An arginine sits in the phosphate-binding loop of this target, a tyrosine-specific protein phosphatase domain-containing protein from Gammaproteobacteria, with other basic side chains nearby. The binding outcomes described here, like the structures, come from computation and not from measurement.

The target sequence: MEHLFFIDESVAGRSGPDKQMWDLEALKRQNIAAILSVNDGEMVHVSRLTALGMSYGHIPLSSNAPAKEGDVELCLTSLPRIINFIDHHKKRGIVLVHCRSGKDRTGLALAAYLIKSKGYGVNQAIEAIKSVRDIAFSAPKWDEFSVAVLMALKNA

The starting design, a 64-residue minibinder: MTLEQILFAIFKEAMRAIGVDDDDDYDDDYYKNSDDPKLRLIYRKRQLIKQQYRQLMKKFGLSQ

Computed backbone of the complex, before any changes:
């Protein structure tokens, strides 16, 4: 078991390879078509995953907890690119989204996907993530930060 | 045990040796932004260990 949590049949989250080493052959066998780093991408064994036929993207979200000035804007720039990556690659198999702990930045990315691609409300998306990753949005002030980002994304 | 697994085990031991519970759910940004200078120092040590690990992985052809 590769410690994946699924938010729908095509999109999953997990922690990064420096938290618990990845088994890339197992990920390929589980039909992972693409891996997206929204943090922690410097720790990913990119050449090996691409040799196994998986696509890779690195689209970082903000790195501060609590958030700092400019972090909302940074996330709003990155989230449309993240959503496009997920929507594009989910047609070929499972898209795996990760950060280091697989909870806050991963949760934000997956919630944004649910809102823009699946029509979820902001609270609905957050609760859906928490139903499969119960400690999502638990970094200092990230619960209220994530709501602010997702409300701005939805209204854009 | 593969060379990759050995290097990863050394990396995890180095992280444990700096007195941080690497199994906690805090990301690096918790340490980076802390008001406690001991935690900010831990952030800098974590970055050094990660850099050394990535350099070793590259040296042995185990990364891009």
């Amino acid at each position: 078991m590769e410690h994946l949590f699924f938010i729908d049949e095509s999109v999953a989250g997990r922690s990064g390879p420096d938290k618990q080493m990845w088994d890339l052959e197992a990920l390929k066998r589980q039909n992972i078509a693409a891996i997206l780093s929204v943090n922690d991408g410097e720790m990913v064994h990119v050449s090996r995953l691409t040799a196994l036929g998986m696509s890779y993207g690195h689209i970082p979200l903000s790195s501060n907890a609590p958030a700092k000035e400019g972090d909302v804007e940074l996330c709003l720039t990155s989230l449309p690119r993240i959503i496009n990556f997920i929507d594009h690659h989910k047609k070929r198999g499972i898209v795996l989204v990760h950060c280091r702990s697989g909870k806050d930045r991963t949760g934000l990315a997956l919630a944004a996907y649910l809102i823009k691609s699946k029509g979820y409300g902001v609270n609905q998306a957050i609760e859906a993530i928490k139903s499969v990753r119960d400690i999502a949005f638990s970094a200092p002030k990230w619960d209220e930060f994530s709501v602010a980002v997702l409300m701005a994304l939805k209204n854009a | 045990m593969t060379l990759e697994q050995i290097l990863f085990a050394i990396f995890k031991e180095a992280m444990r040796a700096i007195g941080v519970d690497d199994d906690d759910d805090y990301d690096d940004d918790y340490y980076k932004n802390s008001d406690d200078p001991k935690l900010r120092l831990i952030y800098r040590k974590r970055q050094l260990i990660k850099q050394q690990y990535r350099q070793l992985m590259k040296k042995f052809g185990l990364s891009q």

That arginine is the target's Arg100. The binder faces it with an aspartate-rich loop, while three helices and a short tail reach the surrounding surface. Each candidate is made from, and compared with, the incumbent, the best design so far. Substitutions are always in the binder.

What does Glu4Arg do in the first helix? Glu4 rests against the target's Met21 and forms a salt bridge with its Arg48. The candidate ranks lower and is dropped. Arg4 lies against that same arginine, so repulsion probably replaces attraction.

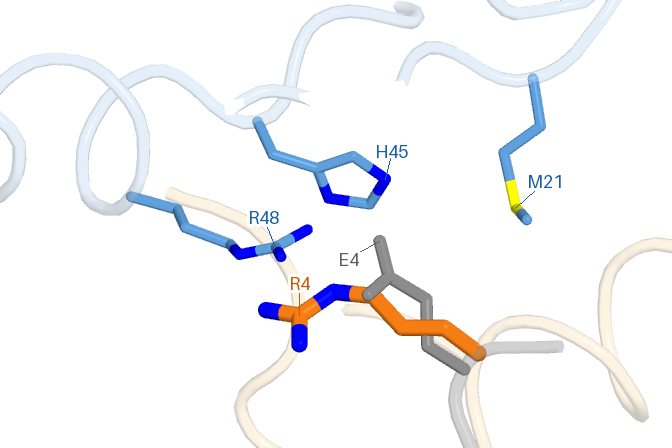
Glu4Arg, with the old side chain gray, the new one orange, and the target's Met21, His45 and Arg48 blue. Throughout, dashed lines are the polar contacts of just the one model drawn; the text goes by what most predictions agree on, which may be fewer bonds.

How does Tyr26His fare in the loop? Tyr26 hydrogen-bonds to the target's Arg100 through its backbone. Predicted affinity rises, and this candidate becomes the incumbent. His26 keeps the bond, while the binder's Asp25 gains a salt bridge to target Arg133 and its Asp27 switches from target Arg105 to Arg100. The benefit may come through these neighbors.

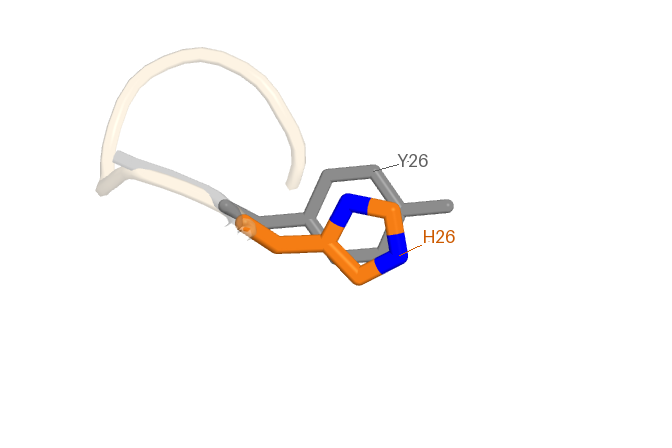
Tyr26His, with no target residue near enough to draw.

What follows from Asp29Gly in the second helix? Asp29 touches the target's Asn64 and Ala65 and pairs with its Arg105. The candidate ranks far higher and is carried forward. Gly29 only grazes the target, but the binder's Asp24 leaves target Lys19 for a backbone hydrogen bond and a salt bridge with Arg100. That rearrangement may explain the gain, since glycine's own contacts do not.

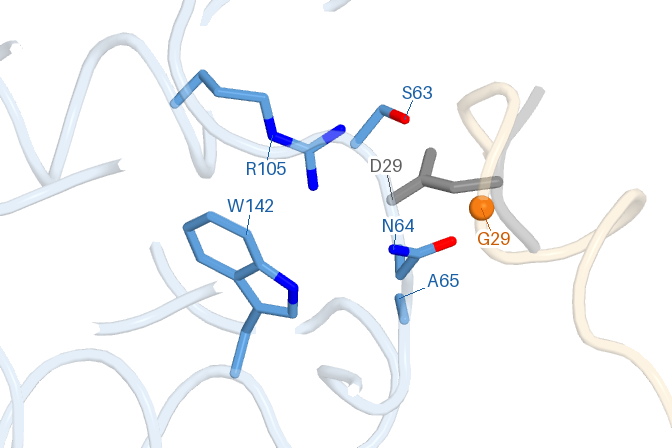
Asp29Gly beside the target's Ser63, Asn64, Ala65 and Arg105.

And Ser63Ala, in the tail? The binder's Ser63 only brushes the target's His45 and Ser47. Predicted affinity falls sharply, so serine stays. Ala63 settles against target His45, while the binder's Asp24 loses its salt bridge to target Arg100 and its Lys12 approaches that positive charge. These distant changes may be the cost, though their link to the tail is unclear.

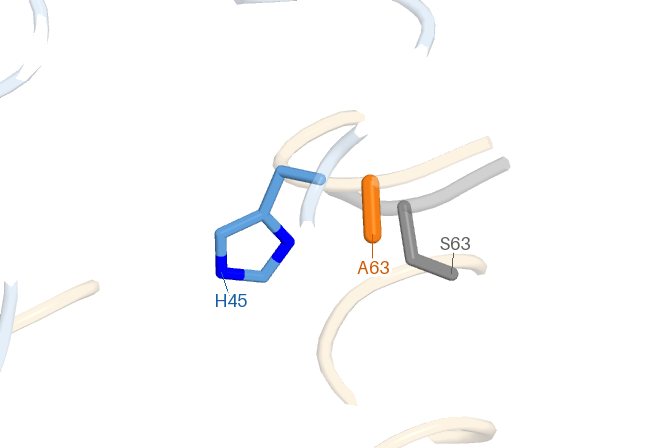
Ser63Ala beside the target's His45.

What happens when Phe8Pro, Asp24Arg and Ser63Ala come together? Phe8 covers the target's Asp18, Gln20 and Met21, Asp24 holds its Arg100, and the tail serine makes only glancing contact. The combination is computed to be strongly unfavorable and is discarded. No reliable binding pose emerges. Proline could disrupt the first helix and arginine could repel target Arg100, but neither effect is isolated.

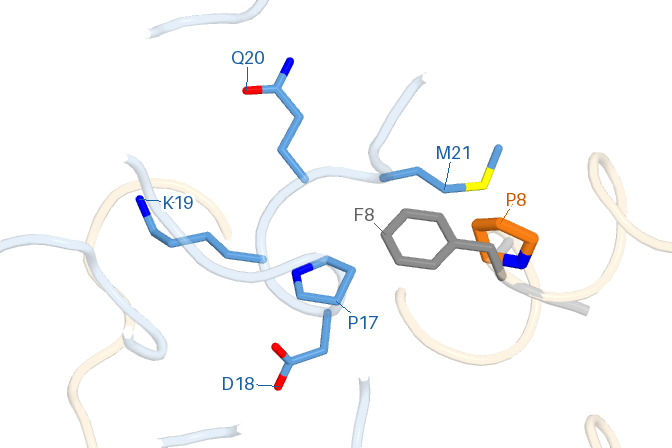
Phe8Pro, laid onto the earlier design's pose, near the target's Asp18, Gln20 and Met21.

How about Asp24Asn, His26Gly and Gly29Asp? Asp24 and His26 both bond to the target's Arg100, while Gly29 skims its Ser63, Asn64 and Ala65. This candidate ranks far lower, and the incumbent stands. The binder shifts position, with Asn24 and Gly26 hardly reaching the target and Asp29 hydrogen-bonding to target Ser63. Losing the loop's original grip on Arg100 is a plausible cause, but no single substitution can be blamed.

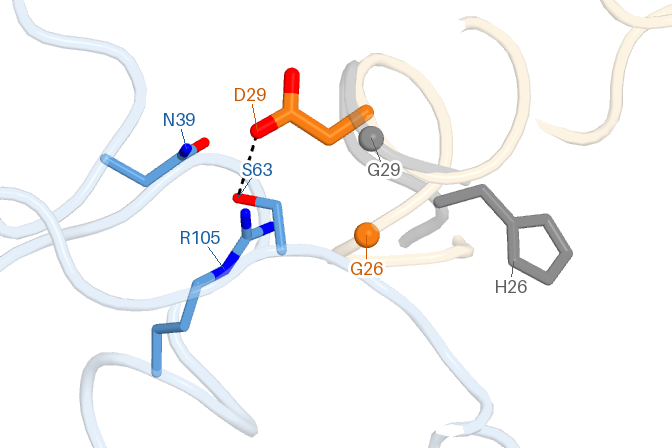
Gly29Asp and His26Gly, with the old binder laid onto the new pose, near the target's Asn39, Ser63 and Arg105.

What comes of Phe8Leu, Tyr30Pro and Lys50Arg? Phe8 sits on the patch around target Met21, Tyr30 touches target Pro140, and Lys50 pairs with target Glu42 while leaning on Met43. Predicted affinity is much lower, and the set is rejected. The binder cannot be placed with confidence. A proline within the second helix is one suspect, although the other substitutions may contribute.

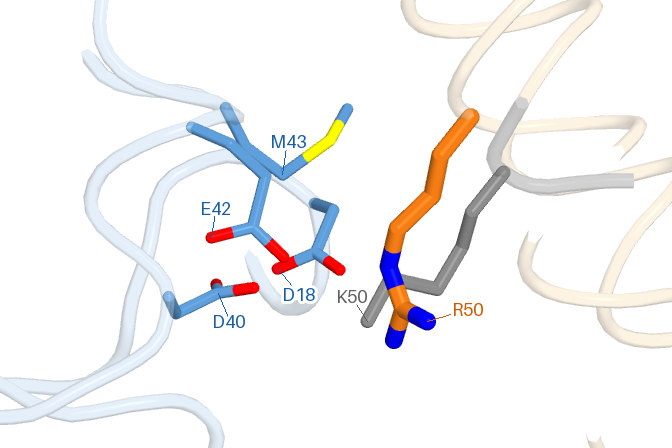
Lys50Arg near the target's Asp18, Asp40, Glu42 and Met43.

Where do Gln5Glu, Arg46Leu and Gln64Asp lead? Gln5 contacts the target's Met21, Arg46 lies near its like-charged Arg100, and Gln64 touches its Val46. Together they are expected to reduce affinity greatly, and they are not kept. Without a dependable pose, there are no new contacts to explain why.

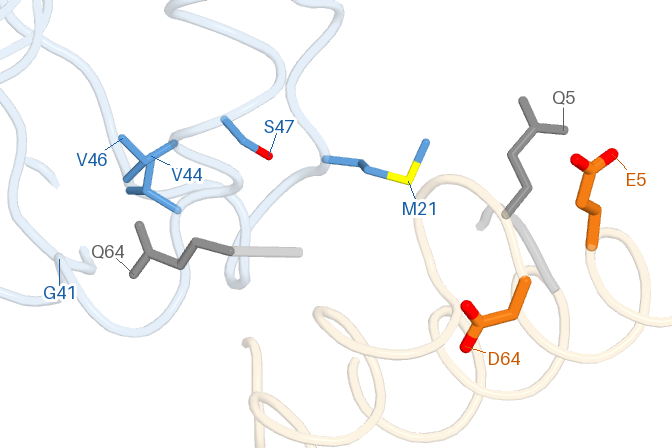
Gln64Asp and Gln5Glu, laid onto the earlier design's pose, with the target's Met21, Val46 and Ser47.

What is the effect of Phe11His? Phe11, in the first helix, lies against the target's Asp18. The candidate ranks far lower, so phenylalanine remains. His11 hydrogen-bonds to that aspartate, but the binder's Phe8 loses contact with it. The new bond apparently does not make up for the packing of a larger, nonpolar ring.

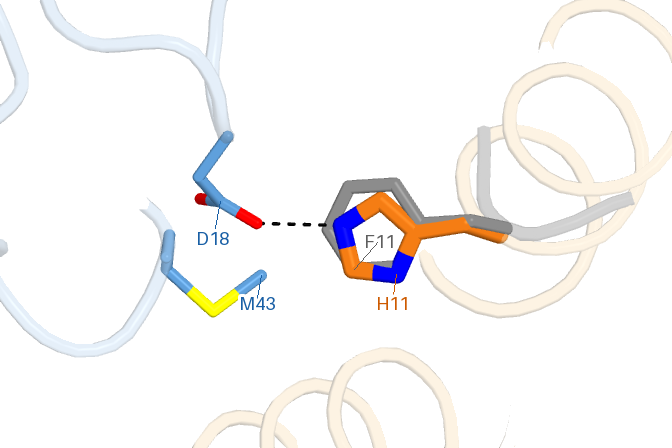
Phe11His beside the target's Asp18 and Met43.

How does the design respond to Asp25Gln? Asp25 forms salt bridges with the target's Lys19 and Arg133 and nestles against its Lys103 and Ile135. Predicted affinity falls steeply, and the aspartate is retained. Gln25 makes only faint contact, and the binder's Asp27 also loses its salt bridge to target Arg100. This basic patch seems to need a negative charge that an amide cannot supply.

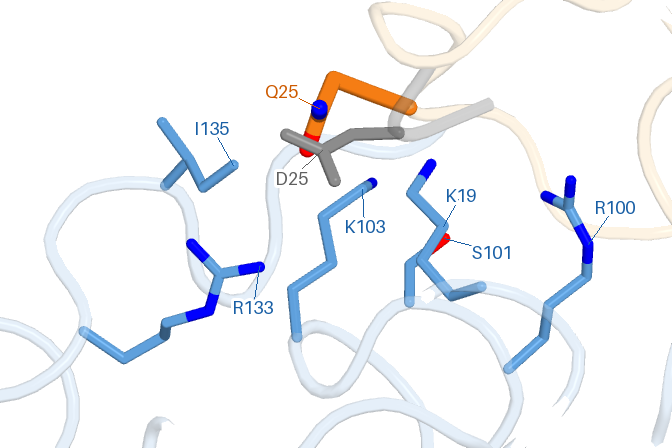
Asp25Gln among the target's Lys19, Lys103, Arg133 and Ile135.

What about Asp22Pro, earlier in the loop? Asp22 has only a light touch on the target's Lys19. Predicted affinity is about the same, and the incumbent is unchanged. The backbone of Pro22 accepts a hydrogen bond from target Arg100, while the binder's Tyr30 leaves target Pro140, so gains and losses may cancel.

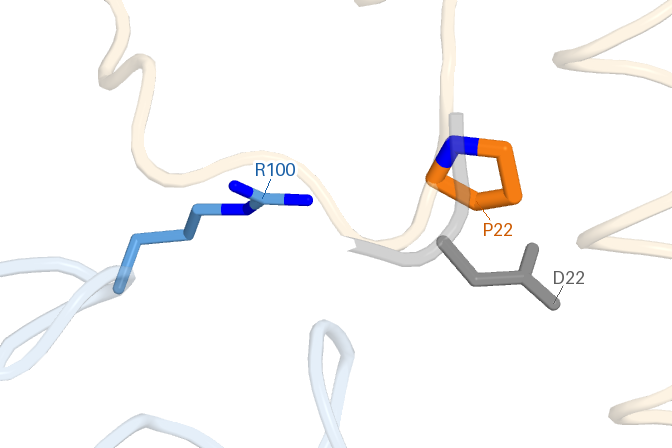
Asp22Pro beside the target's Arg100.

What if Asp22Pro is joined by Gly29Asp and Gln64Asp? Asp22 and Gly29 scarcely meet the target, and Gln64 rests on its Val46. The candidate ranks higher, and all three substitutions enter the incumbent. Pro22 bonds through its backbone to target Arg100, Asp29 regains its salt bridge with target Arg105, and Asp64 contacts target Ser47. The binder's Asp24 keeps the hold on Arg100 that it gained alongside glycine, which may be why aspartate can return to position 29. Proline alone made little difference, and the gain cannot be assigned to any one substitution.

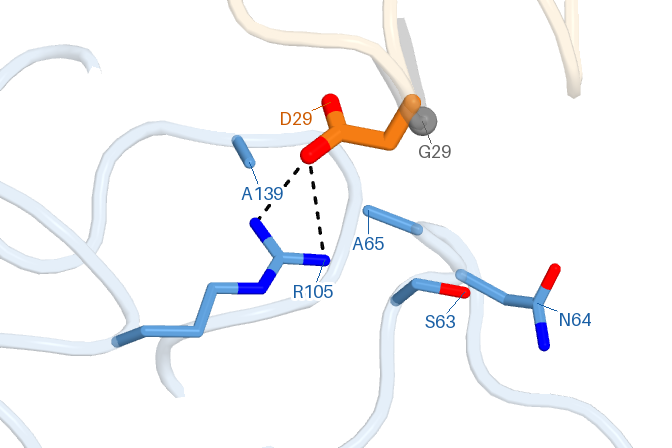
Gly29Asp near the target's Ser63, Asn64, Ala65 and Arg105.

What does Asn33Asp bring to the second helix? Asn33 hydrogen-bonds to the target's Asn64 and the backbone of its Ala65. The candidate ranks about level and is not adopted. Asp33 gives up the first of those bonds for a salt bridge with target Lys68, which the binder's Lys32 now also approaches. It looks like an even trade.

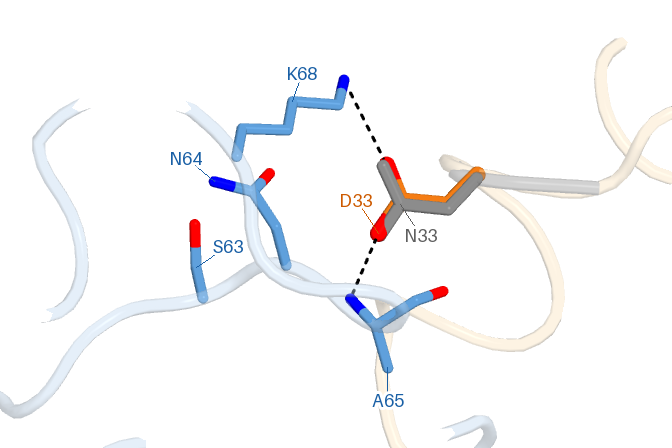
Asn33Asp beside the target's Asn64, Ala65 and Lys68.

How do Lys12Gln, Asp24Pro and Arg54Glu fare together? Lys12 grazes the target's Lys19, Asp24 pairs with its Arg100, and Arg54 lies along its Glu42 and Met43. The trio is computed to be highly unfavorable and is set aside. No trustworthy pose is found. Removing the salt bridge and placing an acid beside target Glu42 could both contribute.

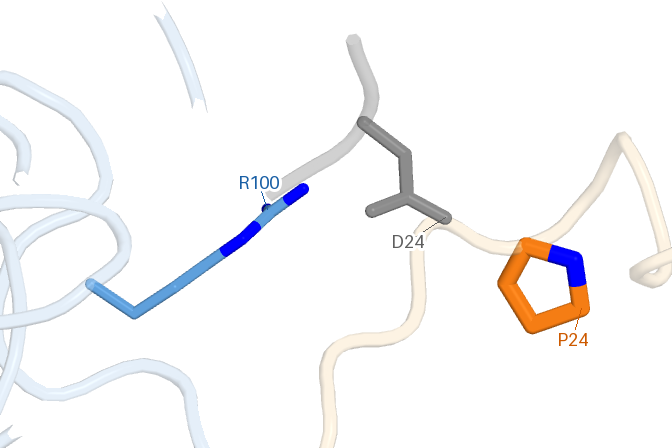
Asp24Pro, laid onto the earlier design's pose, beside the target's Arg100.

And Ile49Val, in the third helix? Ile49 has no consistent contact with the target. Predicted affinity is essentially unchanged, and isoleucine stays. Val49 makes no lasting contact either, which probably explains why the missing methyl group matters so little.

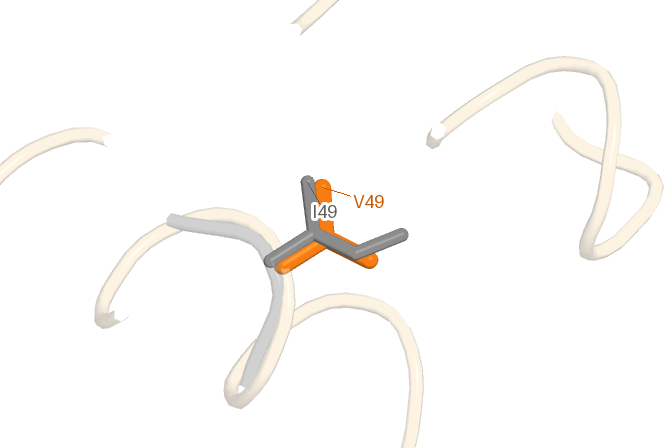
Ile49Val, with no target residue close enough to show.

What results from Phe11Tyr? Phe11 still rests on the target's Asp18. The substitution is expected to reduce affinity and is not kept. Tyr11 preserves that contact, while the binder's Asp27 loses its packing against target Ser101 and nears the like-charged Asp104. As with histidine, a more polar ring may suit this position less well, though the local contacts do not show why.

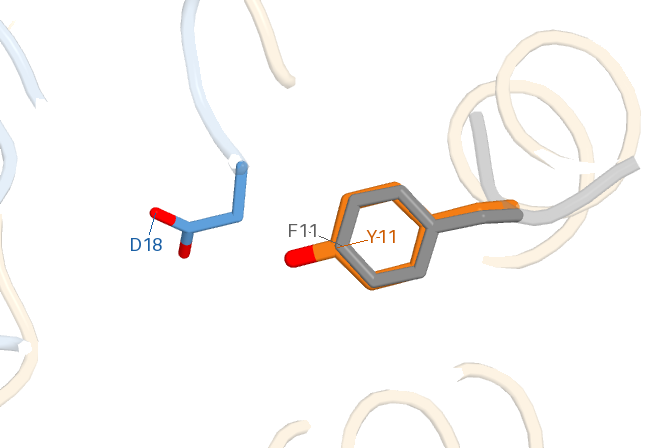
Phe11Tyr beside the target's Asp18.

The best design overall carries Asp22Pro, Tyr26His and Gln64Asp, with position 29 back at its original aspartate. It ranks far higher than the start, and its interface is predicted with confidence.

Its sequence: MTLEQILFAIFKEAMRAIGVDPDDDHDDDYYKNSDDPKLRLIYRKRQLIKQQYRQLMKKFGLSD

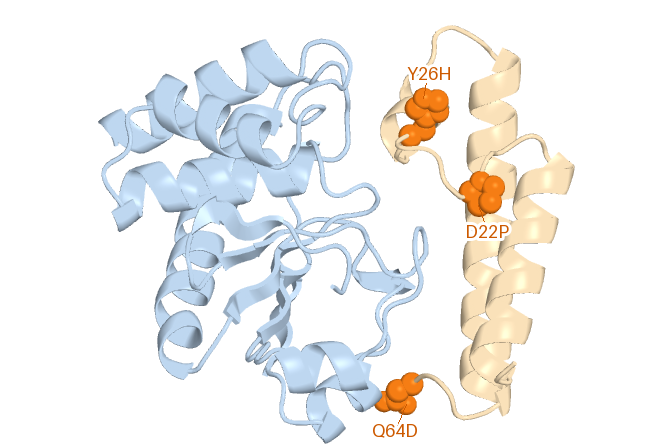
The final complex, with the target pale blue, the binder pale orange, and side chains that differ from the start as orange spheres.

What, then, does this target want from a binder? The predictions favor an acidic loop against its basic site. The binder's Asp25 bridges target Lys19 and Arg133, and its Asp24 pairs with target Arg100, which also bonds to the backbone at binder positions 22, 24 and 26. Histidine is preferred to tyrosine at 26, while glycine or aspartate can serve at 29, depending on context.

In the first helix, the favored design has an acid at 4 facing target Arg48, and phenylalanines at 8 and 11 over target Asp18, though Phe8 is never varied alone. The binder's Asn33 meets target Asn64 and Ala65, and its Lys50, Tyr53 and Arg54 cover target Met43.

The predictions argue against a positive charge at binder position 4, polar rings at 11, a neutral amide at 25 and alanine at 63. Helical prolines and replacements for Asp24 also look risky, although that evidence comes only from combined substitutions.